Interviewer: The target is a SUF system NifU family Fe-S cluster assembly protein from Bacteria candidate phyla.

Target sequence: MMDIYREELMDHFKNPRNYKKLPTPTKSVHESNPLCGDMIDLEVLVENGVIKDIGFSGAGCAISIASASILTEKVKGMRVKDAKKITKMEVAQSVNPDLTISRVKCATLSLSALHKALV

Starting minibinder: DDDDDAFLSRRQLRILRRAIADFALFIRDFGGEIDDDEARDILRSYIRRFIRFFRRRRRDDDQ

Designer: Every structure and outcome here is a model's prediction, untested by experiment.

Interviewer: Is F30L, in the binder's second helix, tolerated without loss of affinity?

Designer: No, predicted affinity falls, so F30 stays. Its ring lies against the target's R6, L9 and I63. Leucine keeps only R6, adding a backbone hydrogen bond there, and seems too small to cover the hydrophobic pair.

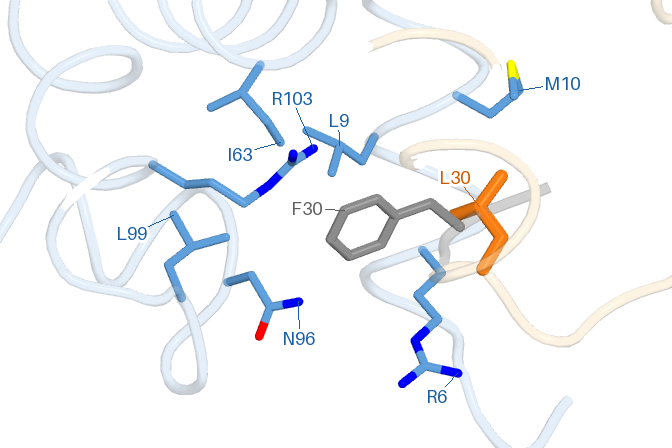
Binder swap F30L near target R6, L9 and I63, with the old side chain gray, the new one orange and target residues blue. Each close-up shows one of several predicted models, with close polar atoms joined by dashes; only those that persist from model to model count as bonds in the text.

Interviewer: Is binding gained or reduced with F30Y plus F53Y, in the third helix?

Designer: Neither; predicted binding is about the same, and the variant is set aside. Both rings keep their contacts, while Y30 also reaches target N96 and Y53 hydrogen-bonds to target D41.

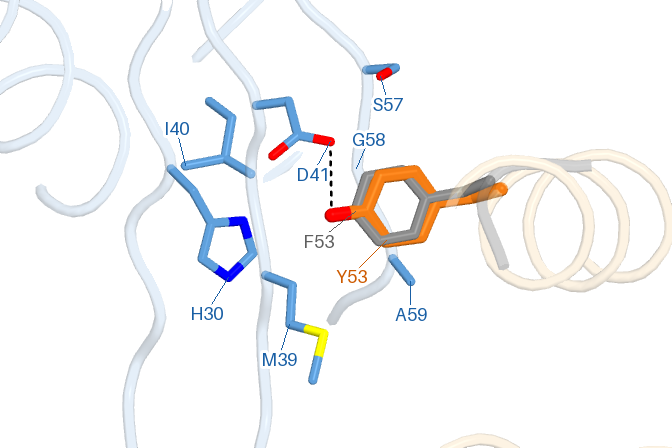
F53Y beside target M39, D41 and S57 to A59.

Interviewer: Could F54W cost the binder some of its grip?

Designer: No, the modelled grip holds. F54 touches target M39 and A59, whereas tryptophan meets only M39. The larger ring offers no evident advantage, so F54 remains.

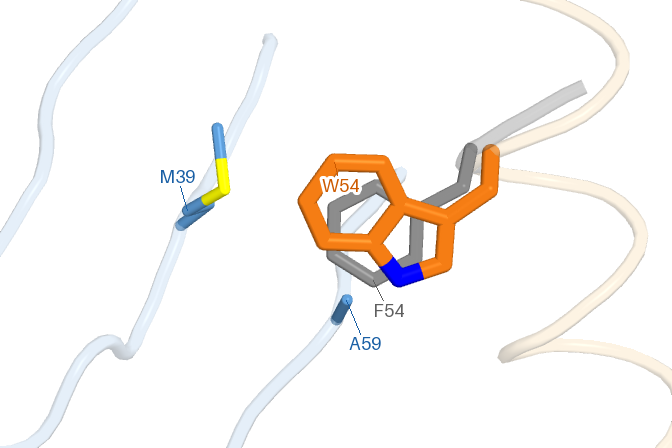
F54W beside target M39 and A59.

Interviewer: Would a variant with R18K and F26M bind better or worse than the best design so far?

Designer: Worse, by prediction, so both are dropped. Lysine gives up R18's contact with target C36. Methionine still meets F26's partners, target L9, M10, F13, A62 and I63, but may fill that space less well than a rigid ring, and binder F30 loses I63. Either swap could be responsible.

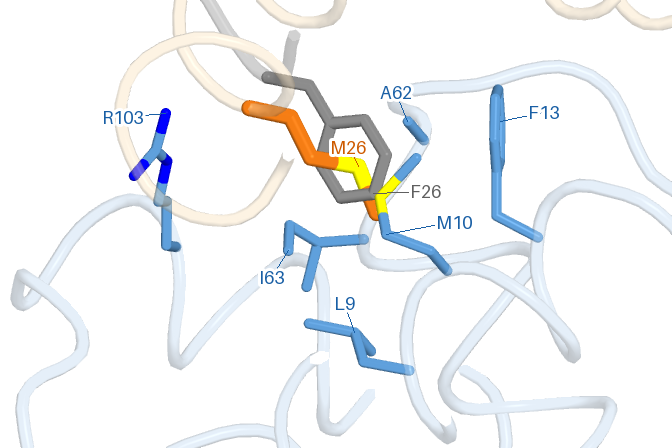
F26M among target L9, M10, F13, A62 and I63.

Interviewer: How would F23N with R56K change engagement with the target?

Designer: They weaken predicted engagement and aren't kept. Asparagine retains F23's contact with target F13, adds C61 and hydrogen-bonds to the A62 backbone, while binder D22 loses its own bond there. Lysine forfeits R56's salt bridge to target D41. The lost ring or the lost bridge might explain it.

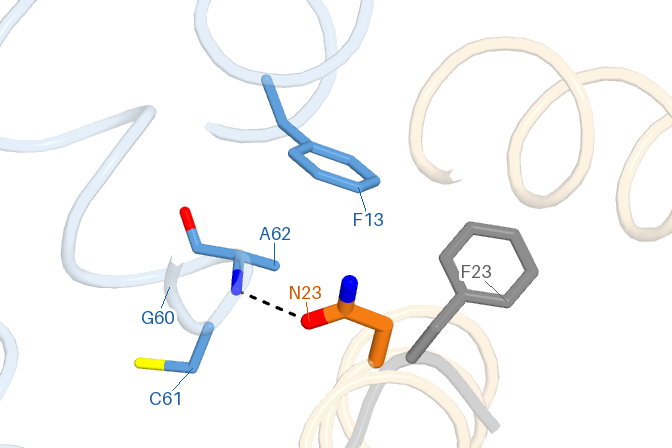
F23N near target F13, C61 and A62.

Interviewer: Is F30M tolerated?

Designer: No, computed affinity drops, and F30 stays. Methionine touches target R6 and M10 but leaves L9 and I63, and binder F26 loses target F13. As with leucine, a new salt bridge from binder D22 to target R103 doesn't compensate, which suggests this site prefers a ring.

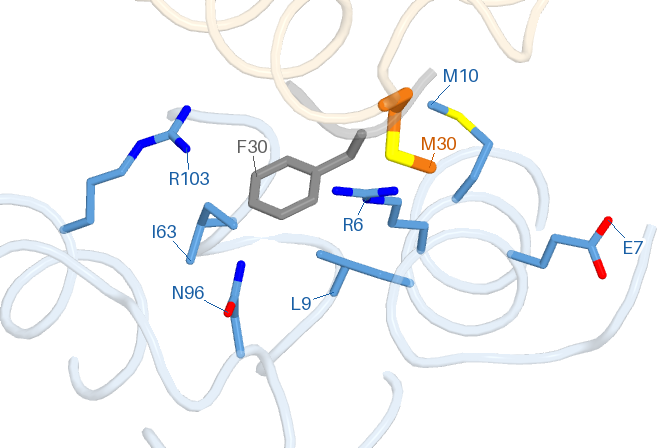
F30M near target R6, L9, M10 and I63.

Interviewer: Is binding gained or reduced with D22E, in the second helix?

Designer: Neither, in the prediction, so D22 remains. The longer acid still touches target C61 but loses the hydrogen bond to the A62 backbone, apparently at little cost.

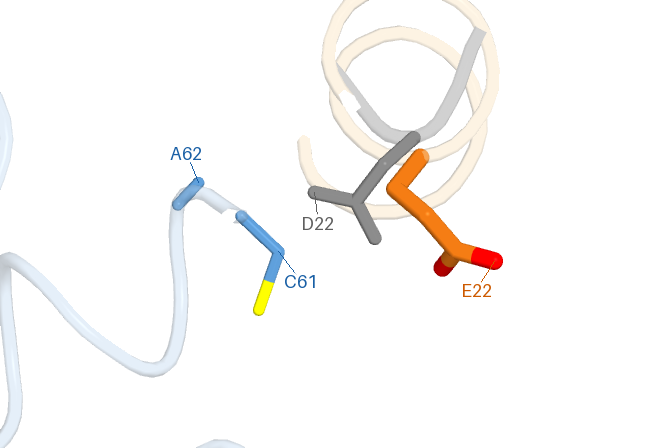
D22E beside target C61 and A62.

Interviewer: Could F53Y together with D60E loosen the grip?

Designer: No, the predicted grip tightens, making this the best design so far. Y53 keeps the ring's contacts with target M39, D41, S57, G58 and A59, and adds a hydrogen bond to D41. Binder D60, also in the third helix, has no lasting contact, but the longer glutamate forms a salt bridge with target K21, despite nearing the like-charged D41. Both additions may help; neither swap is isolated here.

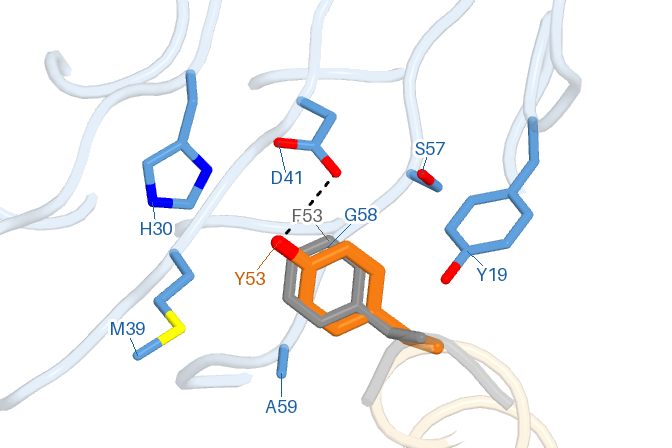
F53Y with target M39, D41 and S57 to A59.

Interviewer: Would F30Y on this new design bind better or worse?

Designer: About the same, the model says, so F30 stays. Tyrosine trades target N96 for R6 while holding L9 and I63, the hydrophobic pair that leucine and methionine let go.

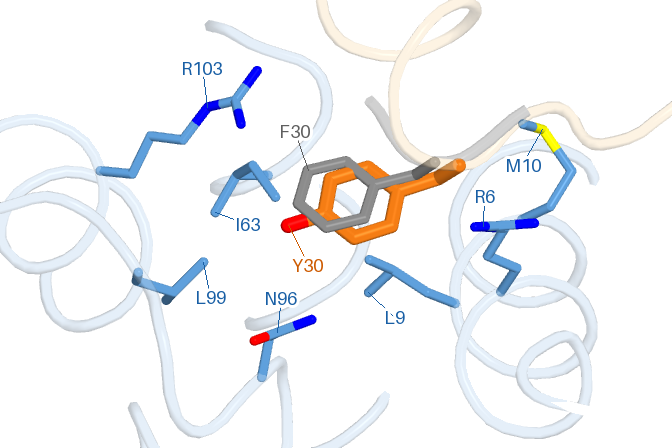
F30Y near target R6, L9, I63 and N96.

Interviewer: How would S9T, in a binder loop, change engagement?

Designer: Predicted engagement is unchanged, and the swap isn't kept. Neither serine nor threonine makes lasting contact with the target, so the extra methyl has little to act on.

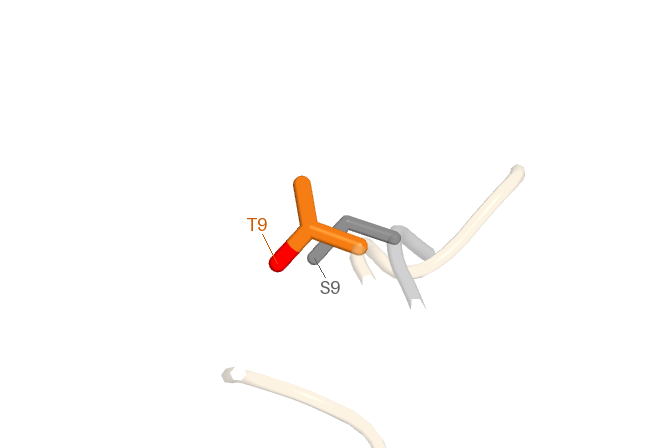
S9T, with no target residue close enough to draw.

Interviewer: Is D22E tolerated now that Y53 and E60 are present?

Designer: Yes, with computed affinity unchanged, and D22 again stays. Glutamate loses the bond to the target's A62 backbone and only grazes C61, so aspartate's exact fit seems dispensable.

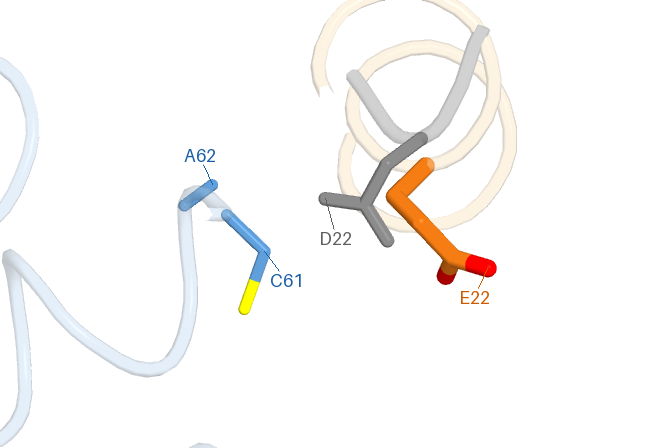
D22E next to target C61 and A62.

Interviewer: Is binding gained or reduced with Y53L?

Designer: Predicted binding is greatly reduced, so Y53 stays. Leucine keeps target G58 and A59 but loses M39, S57 and D41, including the hydrogen bond. Binder R56 and E60 also let go of target K21. A broad ring probably spans these strands and steadies the neighbouring contacts in a way leucine cannot.

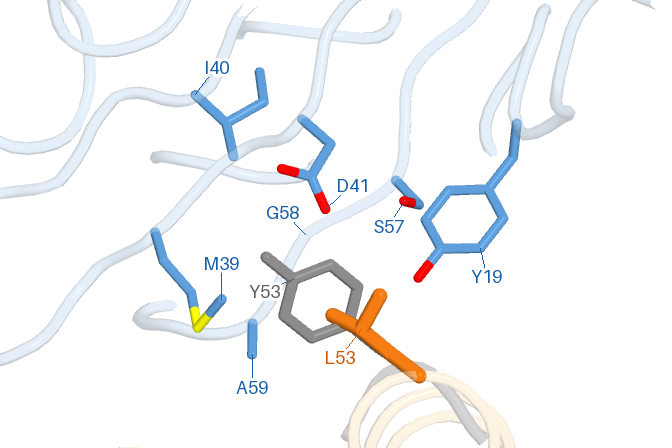
Y53L facing target M39, D41 and S57 to A59.

Interviewer: Could F50I, in the third helix, cost some grip?

Designer: No, the modelled grip tightens, and this becomes the best design so far. Both side chains touch target A59. Elsewhere, binder Y46 gains a hydrogen bond to the target's A62 backbone and binder F54 loses target M39. The smaller residue may let the helix settle differently, but the contacts don't clearly explain the gain.

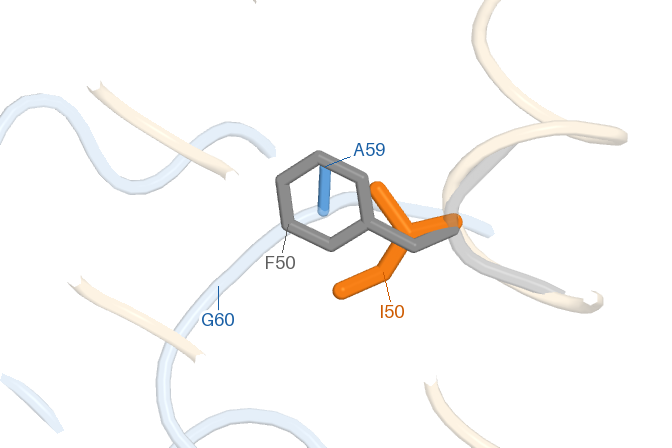
F50I beside target A59 and G60.

Interviewer: Would I15Q, in the second helix, bind better or worse?

Designer: Neither, by prediction, so I15 remains. Isoleucine only skims target G37, M39 and A59. Glutamine's amide hydrogen-bonds to the G37 backbone, but binder Y46 loses its bond to target A62, perhaps evening things out.

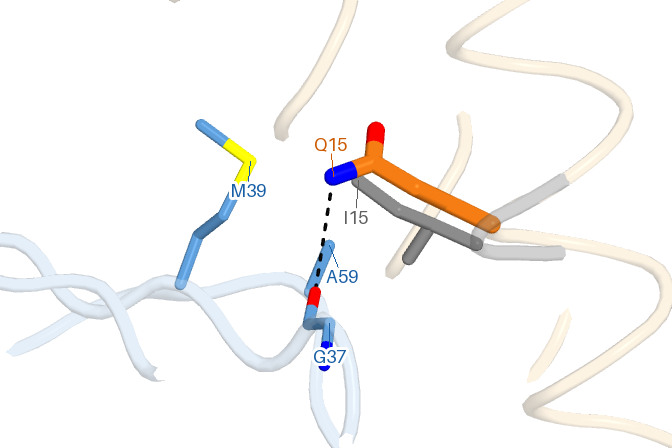
I15Q near target G37, M39 and A59.

Interviewer: How would E38G, in the third helix, change engagement?

Designer: It leaves modelled engagement much as it is, and isn't kept. Glycine removes the salt bridge to target K14, while binder R56 gains one with target D41. Either they offset each other or the K14 bridge matters little.

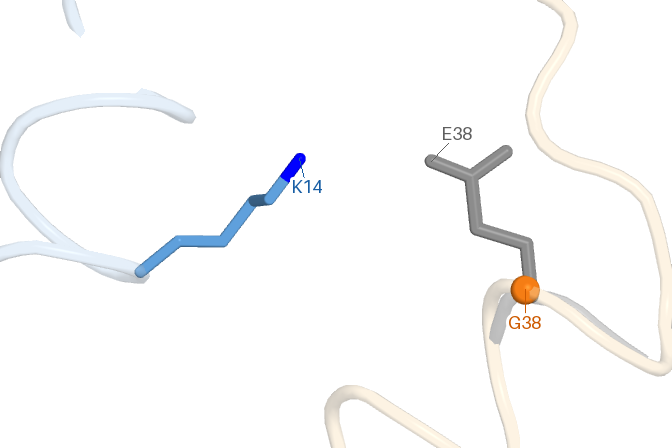
E38G near target K14.

Interviewer: Are A19T and I27Y, both in the second helix, tolerated together?

Designer: Yes, predicted affinity is about the same, and neither is carried forward. Threonine, like alanine, merely brushes target G60. Tyrosine makes less contact with target M10 than isoleucine does, so the added bulk finds little use.

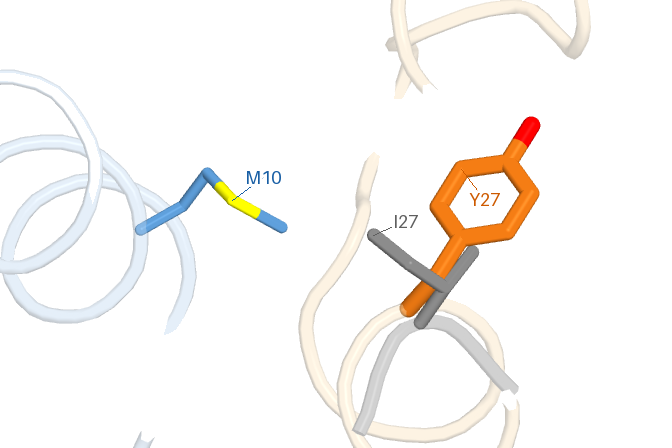
I27Y beside target M10.

Interviewer: Is binding gained or reduced with R49W, in the third helix?

Designer: Reduced, in the prediction, so R49 stays. Arginine hydrogen-bonds to the backbone of target F13 and K14 and rests against P16 and Y19. Tryptophan keeps only P16, probably lacking the flexible reach and multiple donors that this backbone needs.

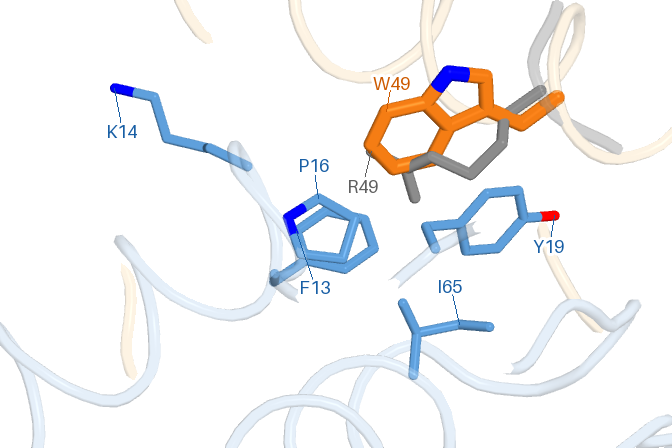
R49W near target F13, K14, P16 and Y19.

Interviewer: Could A19L loosen the grip?

Designer: No, the predicted grip tightens, and the swap is kept. Where alanine only brushes target G60, leucine nestles against A59, G60 and C61. It likely fills a gap that alanine and threonine leave open, outweighing the lost contacts of binder I34 with target M10 and binder Y46 with target A62.

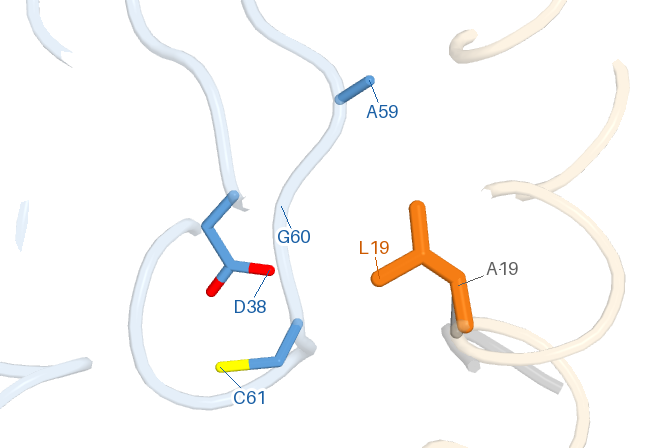
A19L beside target A59, G60 and C61.

Interviewer: Which design is best overall?

Designer: That last variant, which carries A19L, F50I, F53Y and D60E and is predicted to bind far better than the start.

Final sequence: DDDDDAFLSRRQLRILRRLIADFALFIRDFGGEIDDDEARDILRSYIRRIIRYFRRRRREDDQ

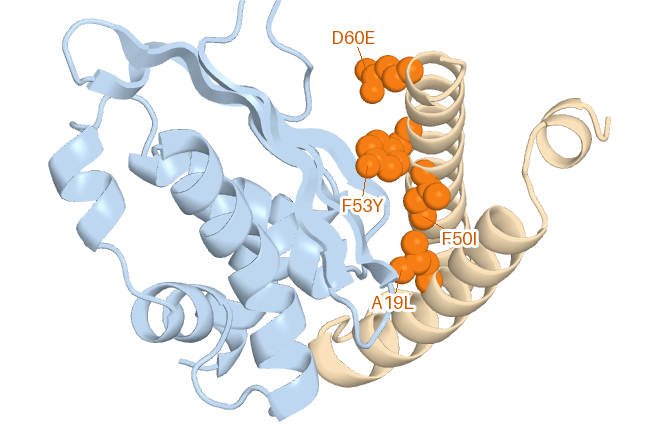
The final complex, with the target pale blue, the binder pale orange and side chains that differ from the start as orange spheres.

Interviewer: What does this target want from a binder?

Designer: The predictions favor aromatic rings over two surfaces. Binder F26 and F30 cover the target's helical patch around L9 and I63, with F23 beside target F13, and tyrosine also serves at 30. Binder Y53 spans the strands at target M39, D41 and S57 to A59. Near target A59 they favor medium-sized aliphatic residues, leucine at binder position 19 and isoleucine at 50.

Among polar contacts, they favor binder R49 for the target's F13 and K14 backbone and, as a pair, Y53 and E60 for target D41 and K21. Binder positions 9, 15, 22, 38 and 54 accept the swaps tried with little predicted change.

They argue against leucine or methionine at binder position 30, tryptophan at 49 and, most strongly, leucine at 53. R18K with F26M and F23N with R56K are also disfavored, though only as pairs.